# Antibody Fv variants against the KH-like domain of Der

The binder covered a mostly helical surface on the KH-like domain of the GTPase Der from Acinetobacter baumannii. Two helical stretches and an adjoining loop presented a mix of aspartates, lysines, amide side chains and nonpolar residues.

Target sequence: LKVSPAKLTQILNDATDQHQPPTVQGRRIKMRYAHMGGQNPPTIVIHGNKVDKTPADYRRYLENVFRKVYKLEGTPVKIEFKTSE

Starting Fv: VH: EVQLVQSGAEVKKPGASVKVSCKASGYTFNEHPVHWVRQAPGQGLEWIGGILPVVDNAKYRQKFQGRVTMTADTSTSTVYMELSSLRSEDTAVYYCAREKSYVEGGRQYRYLDVWGQGTLVTVSS VL: DVQVTQSPSSLSASVGDRVTITCRSSQSIQNSNGNIHLSWYLHKPGKAPQLLIYEVSNRASGVPDRFSGSGSGTDFTLTISSLQPEDFATYYCMQRLFATITFGQGTKVEIK

All structures and effects on binding described here came from computation, and none was measured. HC and LC mark the binder's heavy and light chains, and residues without either prefix belong to the target. Numbering runs sequentially along each chain and follows no antibody scheme. Each variant was compared with its parent, the best design up to that point.

In the starting model, HC R110 formed salt bridges with target D14 and D17, LC R96 also paired with D17, and HC E31 paired with K7. CDR-H2 reached across to the helix carrying target K68 and V69.

1. HC H32L replaced a CDR-H1 histidine that only grazed target Q10. According to the prediction, the swap made the binder better at holding the target, and this variant became the parent. Leucine made equally little contact with Q10, and the backbone hydrogen bond between HC S101 and Q10 disappeared. The contacts did not explain the gain.

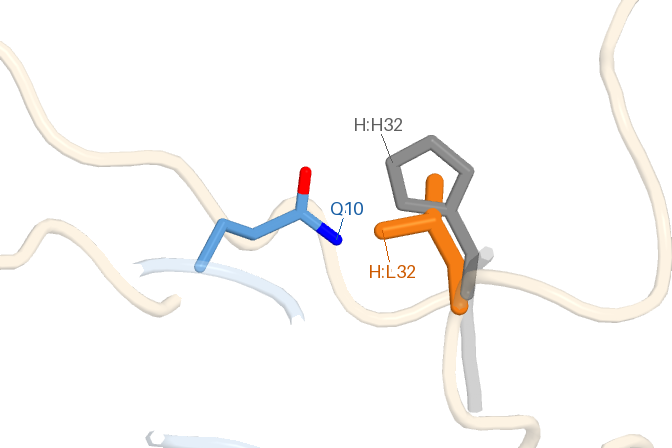
HC H32L beside target Q10, with the old side chain in gray, the new one in orange and the target in blue. These views use one predicted model apiece and draw its polar contacts as dashes; some don't hold up in repeat predictions, and the text doesn't count them.

2. HC V103S changed a CDR-H3 valine that rested on target A6, T9 and Q10. Per the model, it probably impaired recognition of the target severely, and the parent was kept. Serine merely brushed N13, while HC E31, HC V54 and HC K59 each lost some packing. A small polar side chain probably could not cover the helix surface as the valine's methyl groups had.

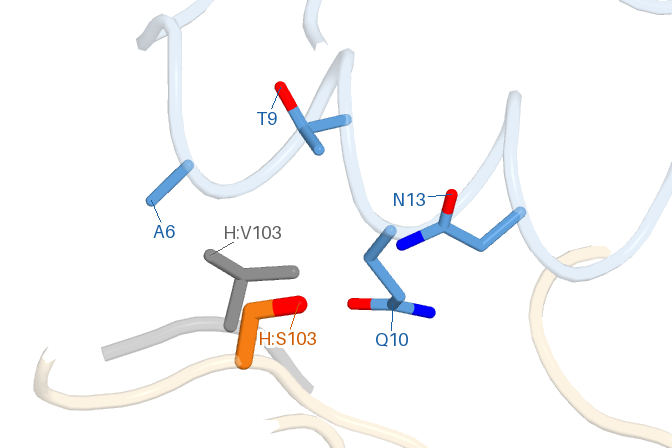
HC V103S with target A6, T9, Q10 and N13.

3. HC V54I + LC F98N altered a CDR-H2 valine lying against target K68 and V69 and a CDR-L3 phenylalanine lying against Q20. Checked in silico, the pair looked like a downgrade and was dropped. Isoleucine shifted to V65 and V69, and asparagine hydrogen-bonded to Q20. HC R110 still touched D17 but lost its salt bridge there, which may have outweighed the new hydrogen bonds. Neither swap could be blamed individually.

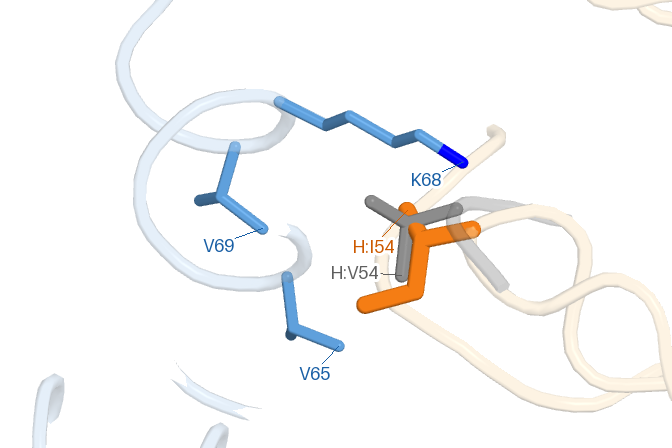
HC V54I with target V65, K68 and V69.

4. HC E31W removed a CDR-H1 glutamate that formed a salt bridge with target K7, made a backbone hydrogen bond with Q10 and touched I11 and V69. The prediction had the binder holding the target less well, so the parent stayed. Tryptophan kept the backbone bond and spread over V3, K7, I11 and V69. The added nonpolar contact apparently did not repay the loss of the charge pair.

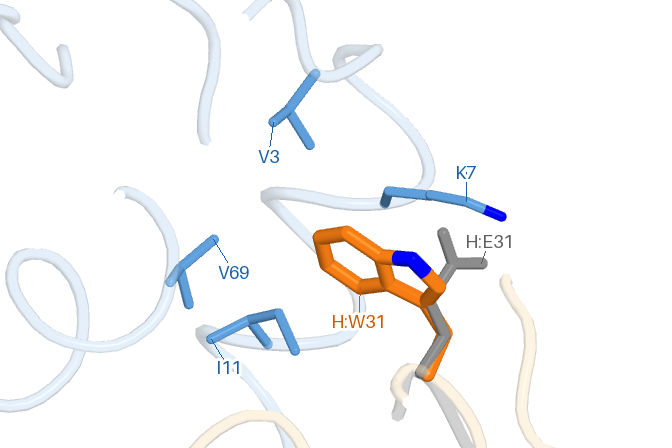
HC E31W with target V3, K7, I11 and V69, the old binder laid onto the new pose.

5. HC V103Q + LC F98S replaced the valine on target A6, T9 and Q10 and the phenylalanine on Q20. Per the model, the pair probably weakened recognition by a wide margin, and it was discarded. Glutamine reached A6 and T9 but no longer packed against Q10, and serine only skimmed D17 and Q20. Both swaps traded a hydrophobic side chain for a polar one, so lost packing at either site could have contributed.

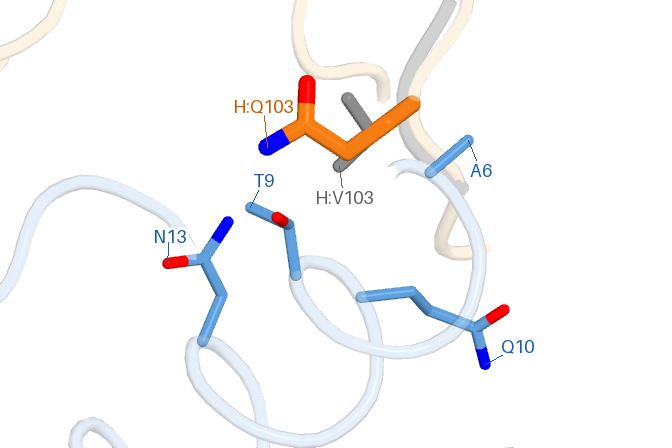
HC V103Q with target A6, T9, Q10 and N13.

6. LC A99S added a hydroxyl to a CDR-L3 alanine that sat against target Q18. In silico it looked like a downgrade, and alanine stayed. Serine sat against Q18 too, and no other contact changed. Partly burying a hydroxyl without a partner may have carried a cost, but the contacts gave no direct explanation.

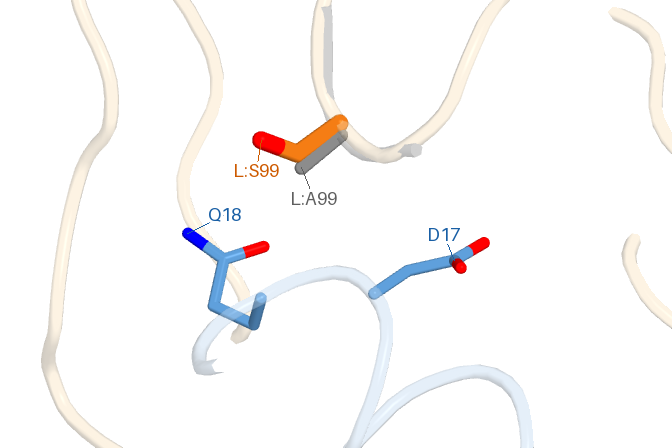
LC A99S with target D17 and Q18.

7. HC V54A shortened the CDR-H2 valine that leaned on target K68 and V69. According to the prediction, the binder was no better or worse at holding the target, and the parent was retained. Alanine made only glancing contact with V65, K68 and V69, while HC V55 gained packing on V65 and LC A99 on D17. The valine's bulk seemed dispensable, perhaps because other residues compensated.

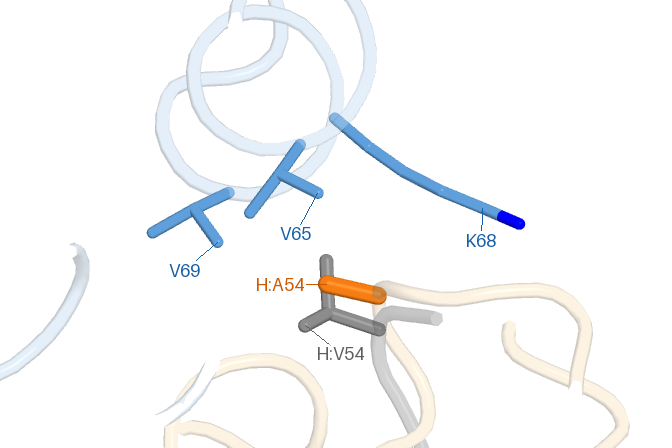
HC V54A with target V65, K68 and V69.

8. HC V54Q + HC S101R changed the same valine on K68 and V69, along with a CDR-H3 serine that hydrogen-bonded to target D14. The model suggested greatly impaired recognition, and neither swap was kept. The complex could not be placed reliably, so the new contacts were unknown. Arginine might have crowded the space near D14, already served by HC R110, but the glutamine could also have been responsible.

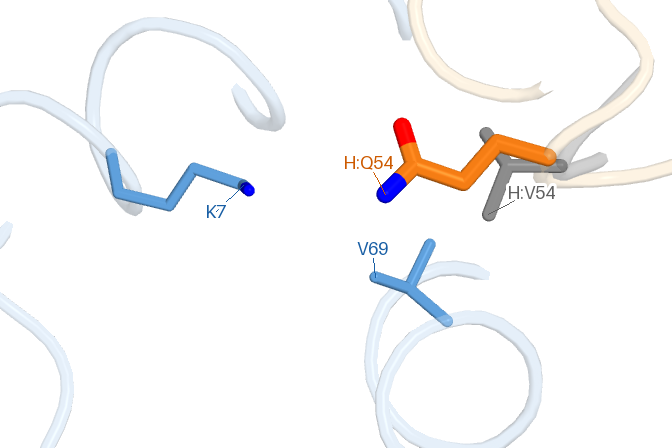
HC V54Q with target K7 and V69, the old binder laid onto the new pose.

9. HC P33I + HC V54A replaced a CDR-H1 proline in faint contact with target D14 and again trimmed the valine on K68 and V69. Checked in silico, the pair looked like an upgrade and became the parent. Isoleucine lightly touched D14 and Q18, and alanine lightly touched K68 and V69. HC V55 moved from Y61 to N64 and V65, and LC A99 gained contact with D17. Since HC V54A alone had been neutral, the gain probably depended on HC P33I, by itself or in combination. Removing the rigid proline may have let the loops settle differently.

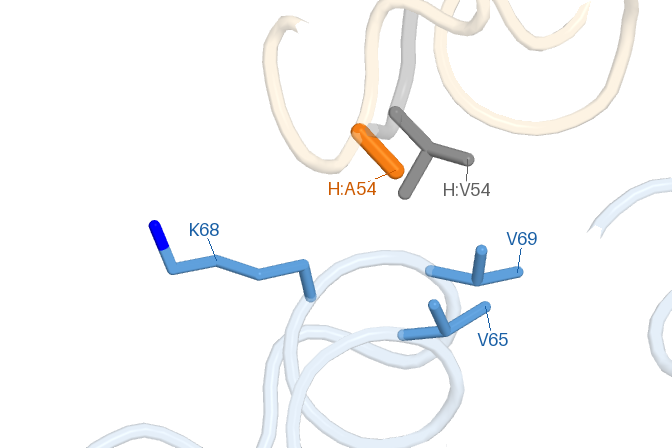
HC V54A with target V65, K68 and V69.

10. HC N30I replaced a CDR-H1 asparagine that hydrogen-bonded to the backbone of target K68. According to the prediction, it made the binder worse at holding the target, and it was not kept. Isoleucine lay against K68 and V69, but its side chain could not supply that bond. Backbone hydrogen bonds from HC E31 to Q10 and HC G50 to Q18 also went, suggesting that the polar links were worth more than the new packing.

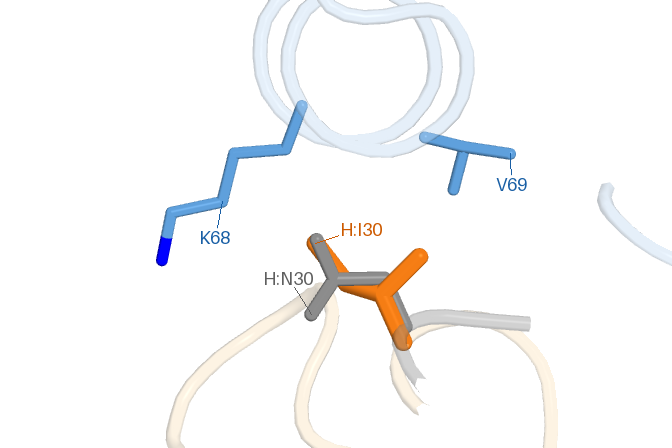
HC N30I with target K68 and V69.

11. HC V103W put a large aromatic ring in place of the valine on target A6, T9 and Q10. Per the model, recognition probably suffered badly, and the parent stood. Tryptophan covered T9 and Q10 and hydrogen-bonded to N13, but it left A6, and HC E31 lost its backbone bond to Q10. The ring was probably too bulky to sit as valine had.

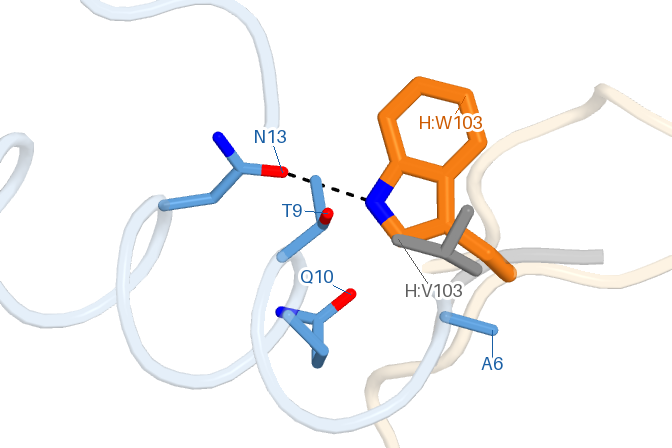
HC V103W with target A6, T9, Q10 and N13.

12. HC A54F enlarged the CDR-H2 alanine that just reached target K68 and V69. The in silico check pointed to a large downgrade, so alanine remained. Phenylalanine packed against K68 and made a backbone hydrogen bond with it, but HC L52 and HC N57 lost their packing on Q18, and HC V55 left N64. Making room for the ring probably displaced the rest of the loop.

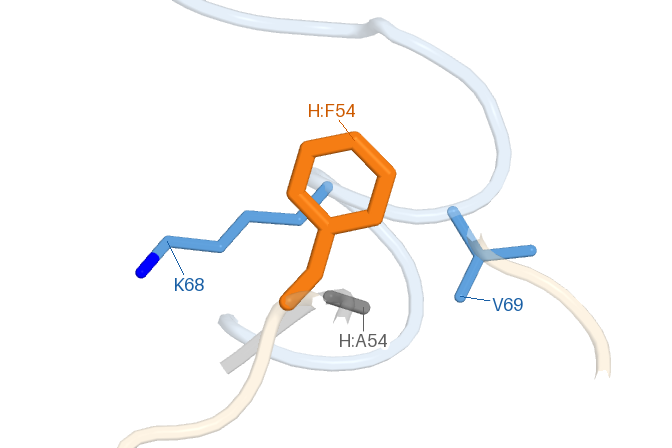
HC A54F with target K68 and V69.

13. HC N30D put a negative charge in place of the asparagine bonded to the target K68 backbone. The binder was predicted to be far worse at holding the target, and the swap was dropped. Aspartate formed a salt bridge with K71 instead, while HC G50 and HC N57 lost contacts with Q18. Like isoleucine, a charged aspartate has no side-chain hydrogen bond donor, which may explain why both fared poorly.

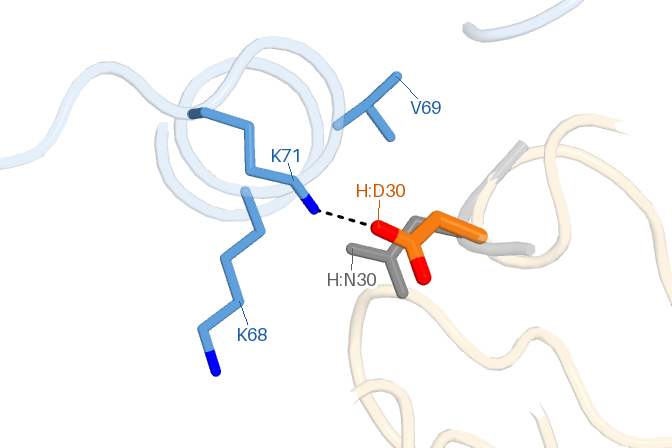
HC N30D with target K68, V69 and K71.

14. HC V103L lengthened the valine on target A6, T9 and Q10 while keeping it hydrophobic. Per the model, this probably impaired recognition sharply, and valine was retained. Leucine held A6 and T9 but lost Q10, and the HC E31 backbone bond to Q10 went as well. Hydrophobicity alone appeared insufficient, and the site probably suited valine's compact, beta-branched shape.

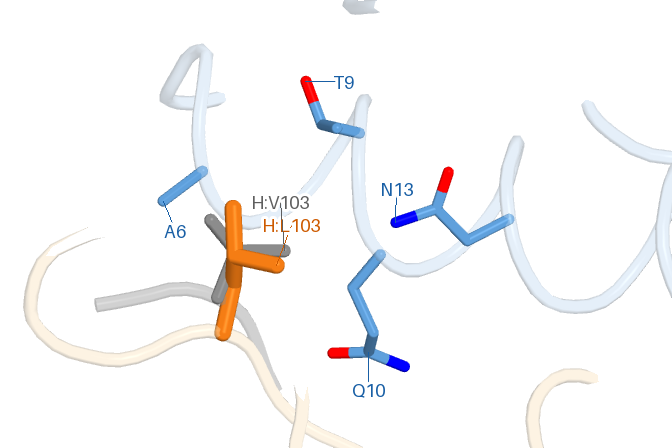
HC V103L with target A6, T9, Q10 and N13.

15. LC F98E replaced the CDR-L3 phenylalanine, which in this parent only brushed target D17 and Q20. Checked in silico, it looked like a slight upgrade and became the parent. Glutamate hydrogen-bonded to Q20 with no changes elsewhere, so a polar partner probably served better than an underused ring. Asparagine had also bonded to Q20 in variant 3, but on a different parent and with a second swap that obscured its effect.

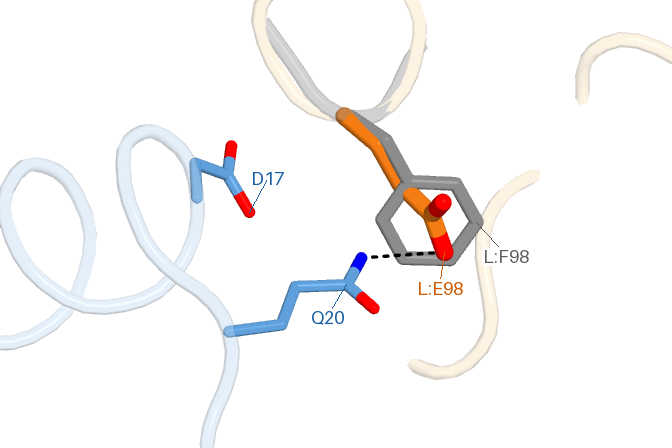
LC F98E with target D17 and Q20.

16. LC N33K changed a CDR-L1 asparagine that hydrogen-bonded to K30 on a target strand. According to the prediction, the binder held the target about as well as before, and the parent was kept. Lysine lay along target R32 and hydrogen-bonded to its backbone. One peripheral contact seemed to have been exchanged for another of similar value.

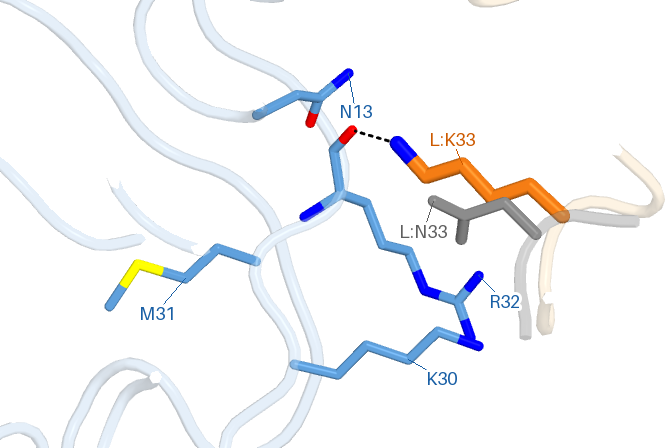
LC N33K with target N13, K30, M31 and R32.

17. LC A99G removed the CDR-L3 methyl group that now rested on target D17. Per the model, it probably left recognition intact, and it was not carried forward. Glycine scarcely reached D17 and Q18. HC I33 gained packing on D14 and Q18 while HC N30 lost its contacts with K68 and V69, so gains and losses may have cancelled.

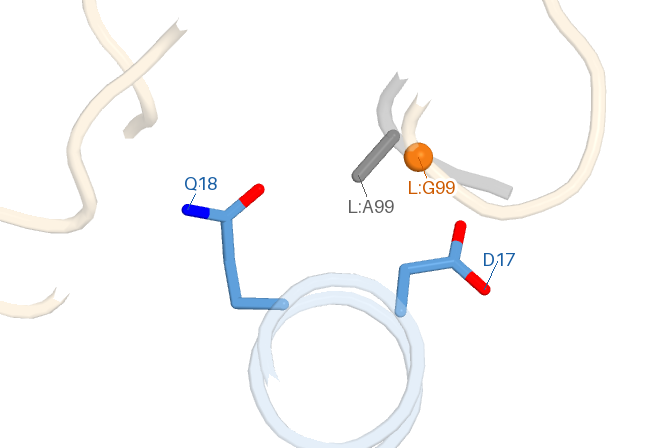
LC A99G with target D17 and Q18.

18. HC T28W replaced a CDR-H1 threonine that had no consistent contact with the target. In silico it looked like a wash, and the parent stayed. Tryptophan hydrogen-bonded to the V69 backbone and lay against K71. These gains may have been offset elsewhere, as HC N57 lost packing on Q18 and LC E98 came close to the like-charged D17.

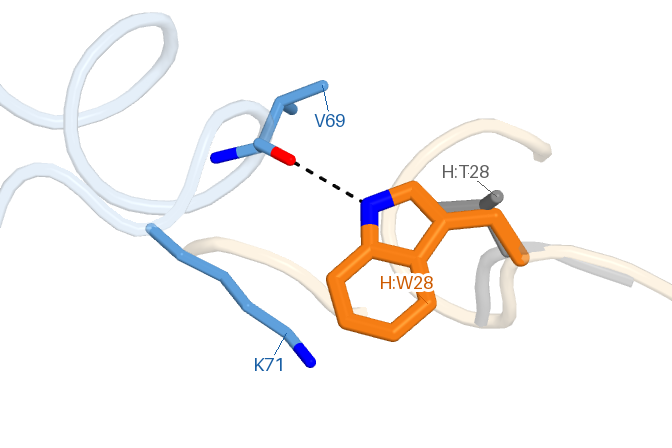
HC T28W with target V69 and K71.

The best design overall was variant 15, carrying HC H32L + HC P33I + HC V54A + LC F98E. It was predicted to bind far better than the starting Fv, and its interface was modelled with confidence.

Final Fv: VH: EVQLVQSGAEVKKPGASVKVSCKASGYTFNELIVHWVRQAPGQGLEWIGGILPAVDNAKYRQKFQGRVTMTADTSTSTVYMELSSLRSEDTAVYYCAREKSYVEGGRQYRYLDVWGQGTLVTVSS VL: DVQVTQSPSSLSASVGDRVTITCRSSQSIQNSNGNIHLSWYLHKPGKAPQLLIYEVSNRASGVPDRFSGSGSGTDFTLTISSLQPEDFATYYCMQRLEATITFGQGTKVEIK

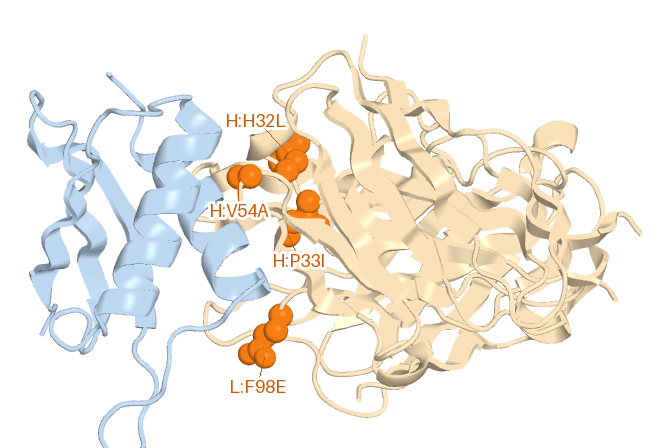
The whole final complex, with the target in pale blue, the binder in pale orange and the side chains that differ from the start as orange spheres.

The predictions favored a binder that matched the charges along the target's first helix, with an acid at HC 31 facing K7 and arginines at HC 110 and LC 96 facing the D14 and D17 patch. HC S101 and HC Q108 added hydrogen bonds to D14 and N13, although of these positions only HC 31 was tested alone. CDR-H2 held Q18 through HC G50, HC L52 and HC N57, and reached N64 and V65 through HC V55. At the edge, LC S32 and LC N33 bonded to target K30.

The clearest predicted preferences were for valine at HC 103, fitted against A6, T9 and Q10, and for asparagine at HC 30, within reach of the K68 backbone. The model also favored a small side chain at HC 54, alanine or glycine at LC 99 and, slightly, glutamate at LC 98 for Q20. Leucine at HC 32 and isoleucine at HC 33, the latter alongside HC A54, were favored despite little direct contact. The predictions argued against smaller, longer or polar residues at HC 103, an aromatic ring at HC 54 or HC 31, isoleucine or aspartate at HC 30, and a hydroxyl at LC 99. New contacts often failed to help when they came at the expense of existing ones.